The target is the TfoX C-terminal domain-containing protein from Rhodobacterales.

Target sequence: MPAGGTPVSSIRNLGPAFEQACVRAGIPDAETLRALGADAAYARLLAAGERPHFIAYYVLHMALQGRPWNDCKGAEKAALRRDFDAIKARQAPTPDAIPPDLSRFLRDIGLTR

Starting binder sequence: QSAAEKRKLAILAILQNHFDKKIANGEKVTFDNMFIETKKYDGLLSFKAWDIVEEALEKYLDQ

Modelled complex:
């Protein structure tokens, strides 16, 4: 095993929750994440079952460039949206279906008994 | 109103209330905060519905 182990959460704007998602997707450290780059890493996250999340994608892109996420705007942000949509489209299309656990969800938020 | 639309609106309202309270308490909403909080509702909305919800929440990611 290479001597990596710099935590993903050590990268500016990436935190422990995102790090755990990376670990589940087979991205155990910052060195692996940087070697993959934002697009390949995000595709792995989706393949591991992560929900498509545009904000997560562009925050990841900016973090790997060492840039604040607030710099992501205008034409750059529009291009990232197109890239994100392309990555998302390589997954099977997701219909607008009601999850079978709707009753549990409503119970959890106190809308039903 | 479809059941999917009602569910989208309910989840959005819950998330907005969560982040409104965080800001009212003098806390900032970080990306990781948003990531973990929205993750609680994974599987309850379609990808298209999530696009709409996340766009509405982006304003909370300040700084």
């Amino acid at each position: 095993m290479p001597a990596g182990g710099t935590p993903v959460s050590s990268i500016r704007n990436l935190g422990p929750a995102f790090e755990q998602a990376c670990v589940r997707a087979g991205i155990p450290d910052a060195e692996t994440l940087r070697a993959l780059g934002a697009d390949a890493a995000y595709a792995r996250l989706l393949a591991a079952g992560e929900r498509p999340h545009f904000i997560a994608y562009y925050v990841l892109h900016m973090a790997l460039q060492g840039r604040p996420w607030n710099d992501c705007k205008g034409a750059e942000k529009a291009a990232l949206r197109r890239d994100f949509d392309a990555i998302k489209a390589r997954q099977a299309p997701t219909p607008d279906a009601i999850p079978p656990d709707l009753s549990r969800f409503l119970r959890d938020i106190g809308l039903t008994r | 109103q479809s059941a999917a639309e009602k569910r989208k609106l309910a989840i959005l309202a819950i998330l907005q209330n969560h982040f409104d309270k965080k800001i009212a308490n003098g806390e900032k909403v970080t990306f990781d905060n948003m990531f973990i909080e929205t993750k609680k509702y994974d599987g309850l909305l379609s990808f298209k519905a999530w696009d709409i919800v996340e766009e509405a929440l982006e304003k909370y990611l300040d700084q």

All structures and the effects of all sequence changes are computed rather than measured.

## Trial 1

Problem: Does swapping the binder's phenylalanine 35 to leucine, isoleucine 36 to valine and glutamate 58 to alanine cost predicted affinity?

Solution: Yes, and the starting design remains the incumbent. In helix 2, Leu35 keeps the target's Ala17 and Phe18 but misses Ala21, while Val36 only grazes Ala17. In helix 3, Ala58 gives up a hydrogen bond to target Tyr58 and a salt bridge to Lys77. All three side chains shrink, so any could contribute.

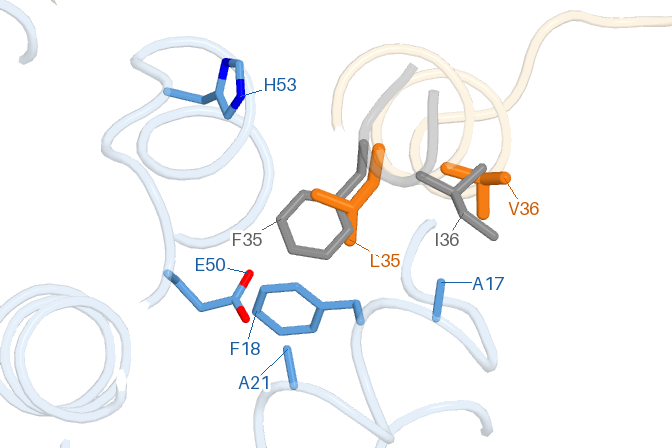
Phenylalanine 35 to leucine and isoleucine 36 to valine near target Ala17, Phe18 and Ala21, with old side chains gray, new ones orange and target residues blue. The close-ups each come from a single predicted structure, whose polar contacts are dashed; only those that persist from model to model count as bonds in the text.

## Trial 2

Problem: Judge aspartate 32 to arginine with leucine 44 to valine: does modelled binding drop?

Solution: It drops. The binder's Asp32 hydrogen-bonds to the backbone of target Ala17 and Phe18, whereas Arg32 merely rests against Gly15. Backbone NH groups at the start of a helix welcome an acceptor, which arginine's side chain probably cannot supply. The binder's loop residue 44 touches target Phe105 either way.

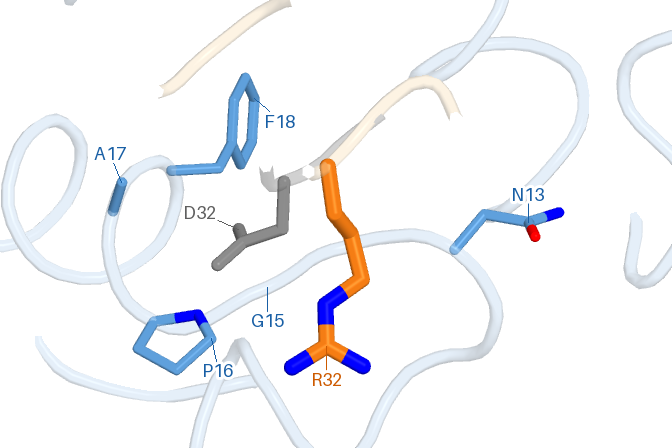
Aspartate 32 to arginine beside target Gly15, Ala17 and Phe18.

## Trial 3

Problem: Quick check on arginine 7 to leucine with lysine 39 to methionine: predicted gain, loss or wash?

Solution: A wash, so neither swap is kept. In binder helix 1, Leu7 retains target Leu102 and trades Ile98 for Pro99 and Phe105. Met39 loses a salt bridge to target Glu50 but also removes a positive charge near Arg24, changes that may offset each other.

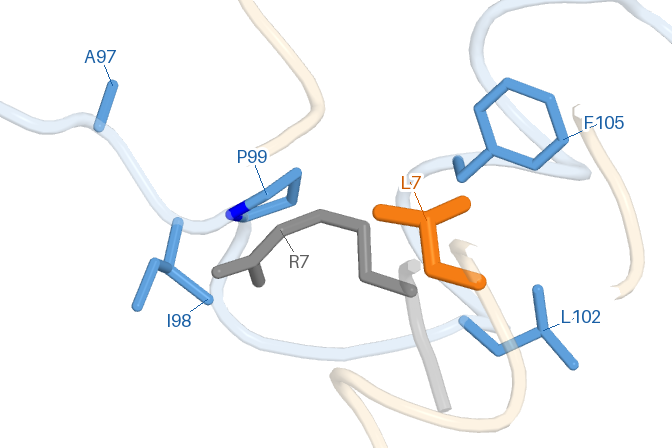
Arginine 7 to leucine near target Ile98, Pro99, Leu102 and Phe105.

## Trial 4

Problem: Could you tell me whether lysine 48 to histidine, glutamate 54 to tyrosine and glutamate 58 to phenylalanine improve predicted affinity?

Solution: No, it falls. Both new rings lie against target Ile55, but the binder forfeits salt bridges to target Arg51 and Lys77 and the hydrogen bond to Tyr58. Aromatic packing seems a poor exchange along this positively charged stretch. Binder position 48 makes no lasting contact in either form.

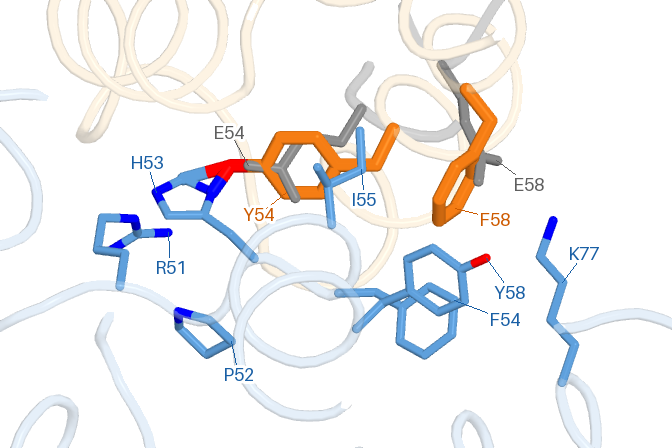
Glutamate 54 to tyrosine and glutamate 58 to phenylalanine near target Arg51, Ile55, Tyr58 and Lys77.

## Trial 5

Problem: What is the computed verdict on phenylalanine 35 to tryptophan, aspartate 42 to glutamate and leucine 44 to lysine?

Solution: Detrimental. Trp35 extends its reach to target Glu50 and Ala56, and Lys44 still meets Phe105. However, target Arg51 loses its salt bridges with binder positions 42 and 54, its hydrogen bond with Thr38 and its packing with Trp50. New contacts there apparently fail to compensate.

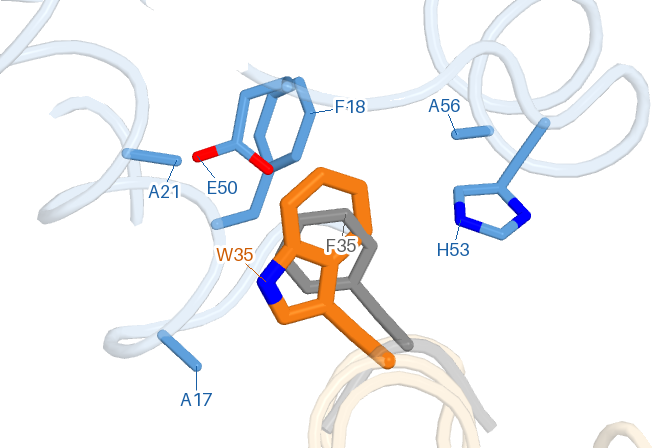
Phenylalanine 35 to tryptophan near target Phe18, Glu50 and Ala56.

## Trial 6

Problem: Does the variant with aspartate 32 to glutamate and glutamate 54 to aspartate lose predicted affinity?

Solution: No, it gains, and becomes the incumbent. The longer Glu32 still covers target Gly15, Pro16 and Ala17, but keeps only the backbone bond to Ala17. The shorter Asp54 holds target His53 and releases Arg51. Binder Asp42 and Trp50 also shift toward His53. Both swaps preserve charge, and the contacts do not clearly explain the gain.

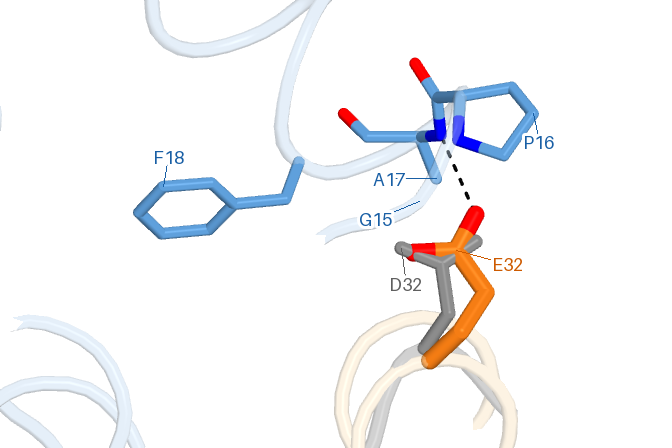
Aspartate 32 to glutamate beside target Gly15, Pro16 and Ala17.

## Trial 7

Problem: Judge aspartate 51 to tyrosine, aspartate 54 to asparagine and aspartate 62 to glutamine: does modelled binding drop?

Solution: No, it holds about steady, and the incumbent stays. Tyr51 replaces salt bridges to target Arg81 and Lys88 with packing on Arg81, while removing a negative charge near Asp85. Asn54 keeps the hydrogen bond to target His53 and adds Ile55. Binder position 62 remains peripheral. Fresh contacts from binder Phe31 and Leu61 to target Trp69 may help balance the losses.

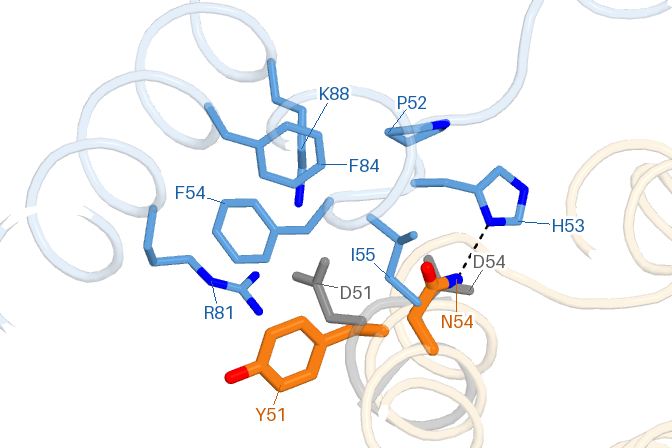
Aspartate 54 to asparagine and aspartate 51 to tyrosine near target His53, Ile55, Arg81 and Lys88.

## Trial 8

Problem: Isoleucine 36 to arginine with aspartate 51 to threonine: gain, loss or wash in the prediction?

Solution: Loss. Arg36 scarcely reaches target Ala17, where isoleucine sat snugly. Thr51 drops the salt bridges to target Arg81 and Lys88, although binder Glu55 picks up Arg81. Unlike tyrosine, threonine offers little packing in return, which may matter.

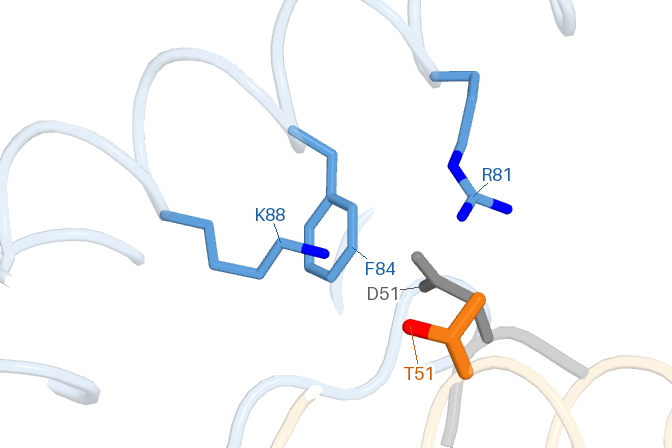
Aspartate 51 to threonine near target Arg81 and Lys88.

## Trial 9

Problem: Would you say that glutamate 32 to glutamine with aspartate 51 to glutamate improves predicted affinity?

Solution: Yes, and both swaps enter the incumbent. Gln32 loses the backbone bond to target Ala17 but stays against Gly15 and Pro16. Glu51 pairs with target Arg81, no longer bridging to Lys88 or crowding the like-charged Asp85. Meanwhile target Arg51 regains its hydrogen bond with binder Thr38, salt bridge with Asp42 and packing with Trp50. That recovery may underlie the gain, though neither swap is tested alone.

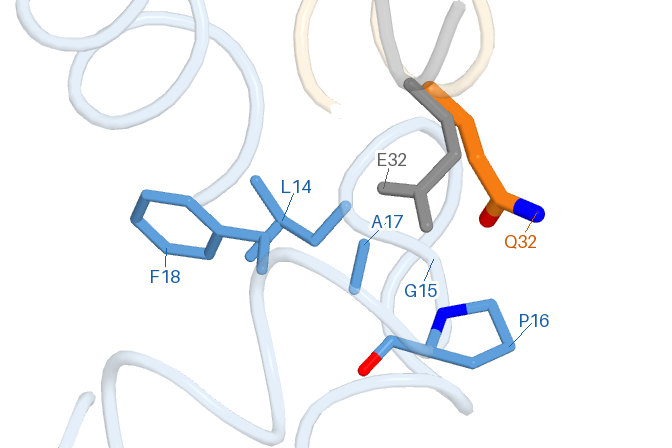
Glutamate 32 to glutamine beside target Gly15, Pro16 and Ala17.

## Trial 10

Problem: What is the predicted verdict on aspartate 42 to tyrosine, phenylalanine 47 to leucine and lysine 48 to glutamate?

Solution: Severely detrimental, with no reliable bound arrangement. In the incumbent, Asp42 pairs with target Arg51, Phe47 lies on Arg51, Pro52 and Thr94, and Lys48 brushes Asp96. Removing two partners of target Arg51 is a plausible cause, but the new contacts cannot be read.

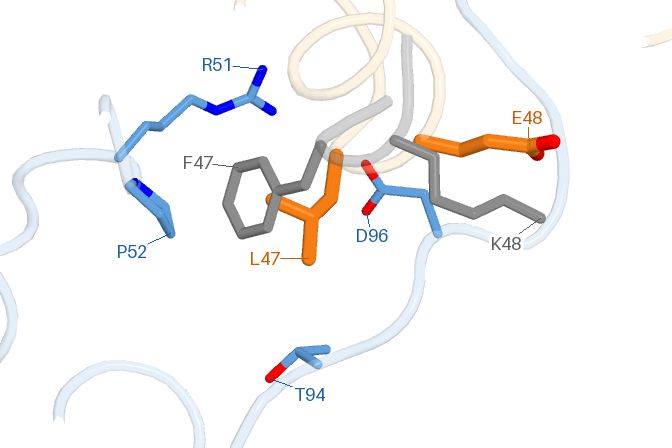
Phenylalanine 47 to leucine and lysine 48 to glutamate, with target Arg51, Pro52, Thr94 and Asp96.

## Trial 11

Problem: Do arginine 7 to leucine and aspartate 54 to glutamine cost predicted affinity?

Solution: Yes, a great deal. Leu7 leaves target Ile98 and Phe105. Gln54 still touches target His53 but lacks the salt bridge that the incumbent's Asp54 makes with Arg51, and binder Thr38, Asp42 and Trp50 lose that arginine too. This unravelling may be the cause, although Leu7 and a neutral residue 54 were each tolerated in earlier combinations.

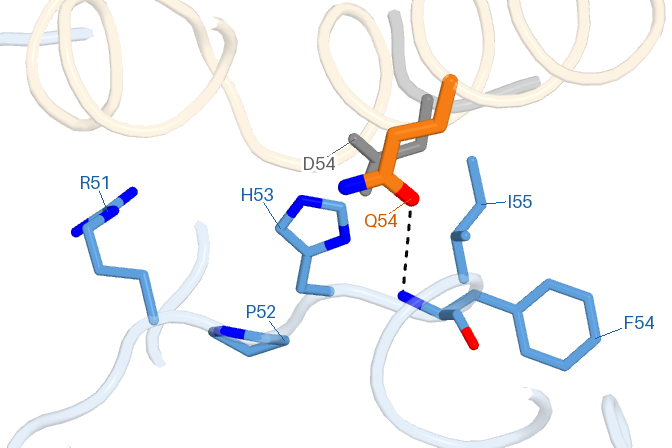
Aspartate 54 to glutamine near target Arg51 and His53.

## Trial 12

Problem: Judge tryptophan 50 to tyrosine with leucine 61 to isoleucine: does modelled binding drop?

Solution: It drops sharply. Tyr50 still meets target Arg51, and Ile61 still meets Ile55 and Trp69, so the direct contacts explain little. Elsewhere, binder Thr38 and Asp42 release target Arg51, and binder Glu51 moves from target Arg81 to Lys88, close to Asp85. Small changes in shape may disturb these polar pairings.

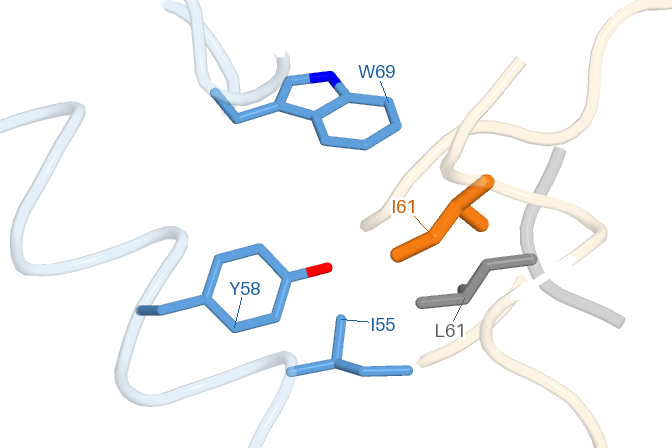
Leucine 61 to isoleucine near target Ile55, Tyr58 and Trp69.

## Trial 13

Problem: Threonine 38 to tyrosine with aspartate 62 to phenylalanine: computed gain, loss or wash?

Solution: A large loss. The small Thr38 hydrogen-bonds to target Arg51, whereas Tyr38 lies against His53 and Ile55, and binder Asp54 loses its salt bridge to Arg51. Phe62 gains packing on target Trp69, which aspartate only skimmed. The ring at 38 may be too bulky for this polar cluster.

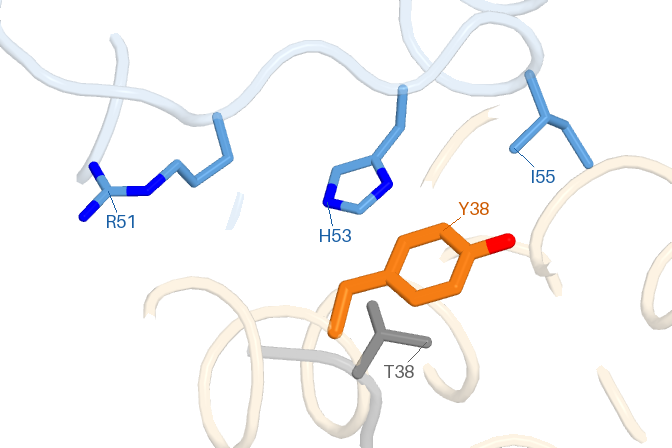
Threonine 38 to tyrosine near target Arg51, His53 and Ile55.

## Trial 14

Problem: Can you tell me whether phenylalanine 31 to isoleucine, lysine 48 to glutamate and aspartate 54 to asparagine improve predicted affinity?

Solution: No, it plunges, and the binder has no dependable placement. The incumbent's Phe31 fills a hydrophobic patch of target Phe18, Ile55, Ala56, Val59 and Trp69, which isoleucine may be unable to span. Yet Asn54 also removes a charge that pairs with target Arg51, and Glu48 could repel Asp96, so the blame cannot be assigned.

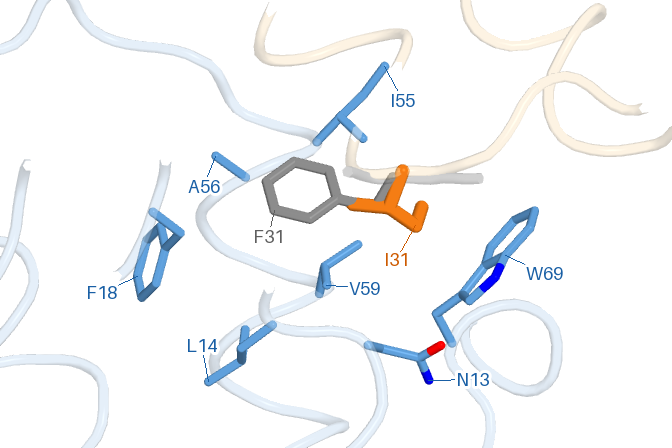
Phenylalanine 31 to isoleucine, with target Phe18, Ile55, Ala56, Val59 and Trp69.

## Trial 15

Problem: What is the modelled verdict on leucine 44 to valine, tryptophan 50 to tyrosine and glutamate 58 to glutamine?

Solution: Strongly detrimental, with no trustworthy complex to inspect. In the incumbent, Leu44 touches target Phe105, Trp50 rests on Arg51, and Glu58 bonds to Tyr58 and Lys77. Glutamine cannot form that salt bridge to the lysine, but Val44 and Tyr50 have also appeared in weaker variants.

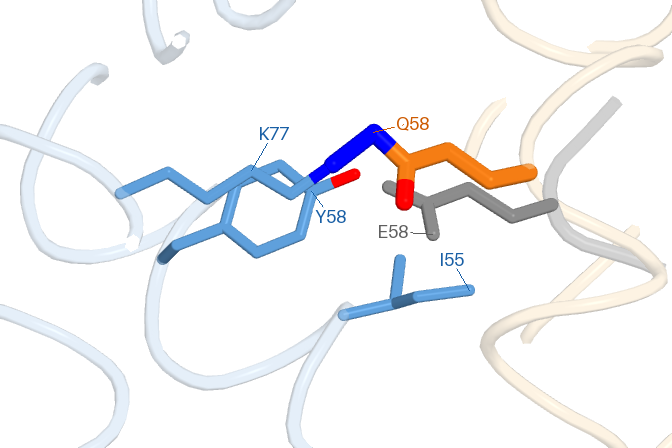
Glutamate 58 to glutamine, with target Ile55, Tyr58 and Lys77.

## Trial 16

Problem: Does phenylalanine 35 to tryptophan with phenylalanine 47 to aspartate lose predicted affinity?

Solution: Yes. Trp35 again reaches target Glu50 and Ala56, this time surrendering Ala21. Asp47 keeps only target Pro52, losing the ring's contacts with Arg51 and Thr94. A small acid is probably a poor substitute for that flat surface, and tryptophan's extra reach does not rescue the pair.

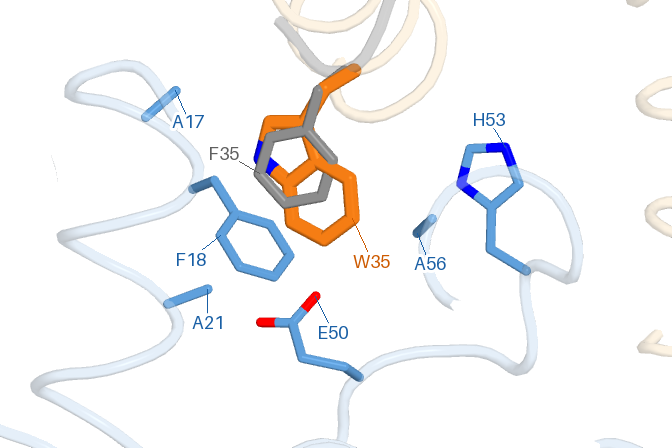
Phenylalanine 35 to tryptophan near target Ala21, Glu50 and Ala56.

## Trial 17

Problem: Judge arginine 7 to alanine, threonine 38 to lysine and tyrosine 41 to glutamine: does modelled binding drop?

Solution: It drops steeply, leaving the binder's position uncertain. Alanine removes most of a side chain that lay on target Ile98 and Phe105. Lys38 would put a positive charge beside target Arg51, where threonine made a hydrogen bond, so repulsion is plausible. Binder Tyr41 had no stable contact with the target.

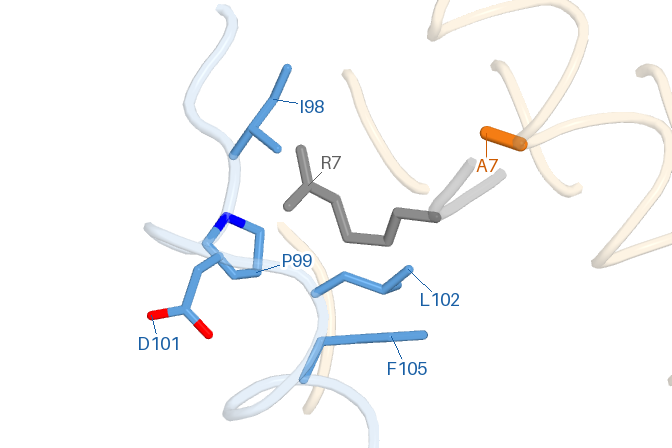
Arginine 7 to alanine, laid onto the earlier design's pose, with target Ile98 and Phe105.

## Trial 18

Problem: Glutamine 32 to glutamate, asparagine 33 to glutamine and isoleucine 36 to asparagine: predicted gain, loss or wash?

Solution: Gain, and all three swaps are kept. Where Gln32 only packed, Glu32 hydrogen-bonds to the backbone of target Gly15, Ala17 and Phe18. Asn36 preserves the contact with target Ala17, and binder position 33 stays out of contact. An acid capping the target's helix is an attractive explanation, but it is not isolated, and trial 9 improved while removing that acid.

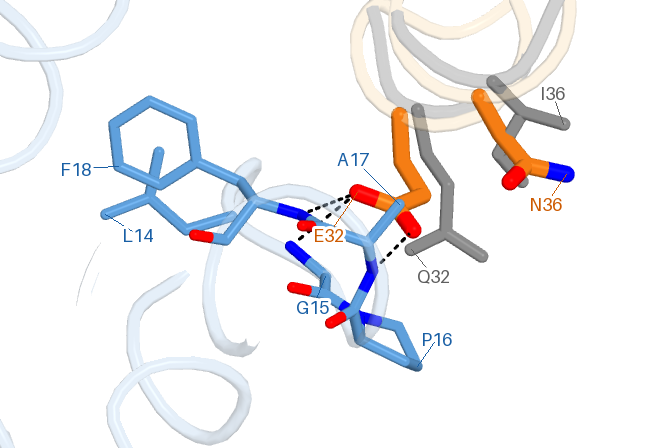
Glutamine 32 to glutamate and isoleucine 36 to asparagine beside target Gly15, Ala17 and Phe18.

## What this target wants

The overall best design comes from trial 18, with a confidently modelled interface and predicted binding far better than at the start. It carries Glu32, Gln33, Asn36, Glu51 and Asp54.

Final binder sequence: QSAAEKRKLAILAILQNHFDKKIANGEKVTFEQMFNETKKYDGLLSFKAWEIVDEALEKYLDQ

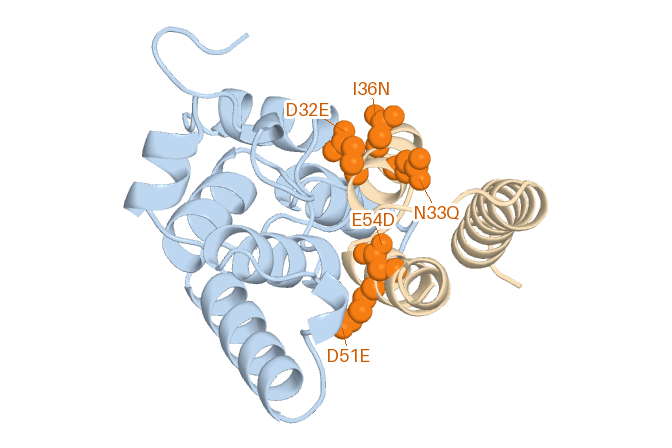
The final complex, with the target pale blue, the binder pale orange and side chains that differ from the start as orange spheres.

The predictions favor a hydrophobic centre with acidic side chains around it, though every trial combines swaps, so individual preferences remain inferences. On the binder, Phe31 covers the target's patch around Phe18 and Ile55, Phe35 lies over Ala17, Phe18 and Ala21, and Leu61 meets Ile55 and Trp69. Binder position 32 suits a hydrogen-bond acceptor, with glutamate in the best design, while position 36 accepts isoleucine or asparagine.

Target Arg51 is best surrounded by the binder's small, polar Thr38, aromatic Phe47 and Trp50, and acidic Asp54. Further along helix 3, the predictions favor glutamate at binder position 51 for target Arg81, and at 58 for target Tyr58 and Lys77.

They disfavor designs that put arginine at binder position 32 or 36, place a bulky or positive residue at 38, resize the aromatic side chains at the interface, or remove the charge at 58. Added bulk does not pay in the variants tried, and even conservative swaps deserve caution when they loosen the binder's hold on target Arg51.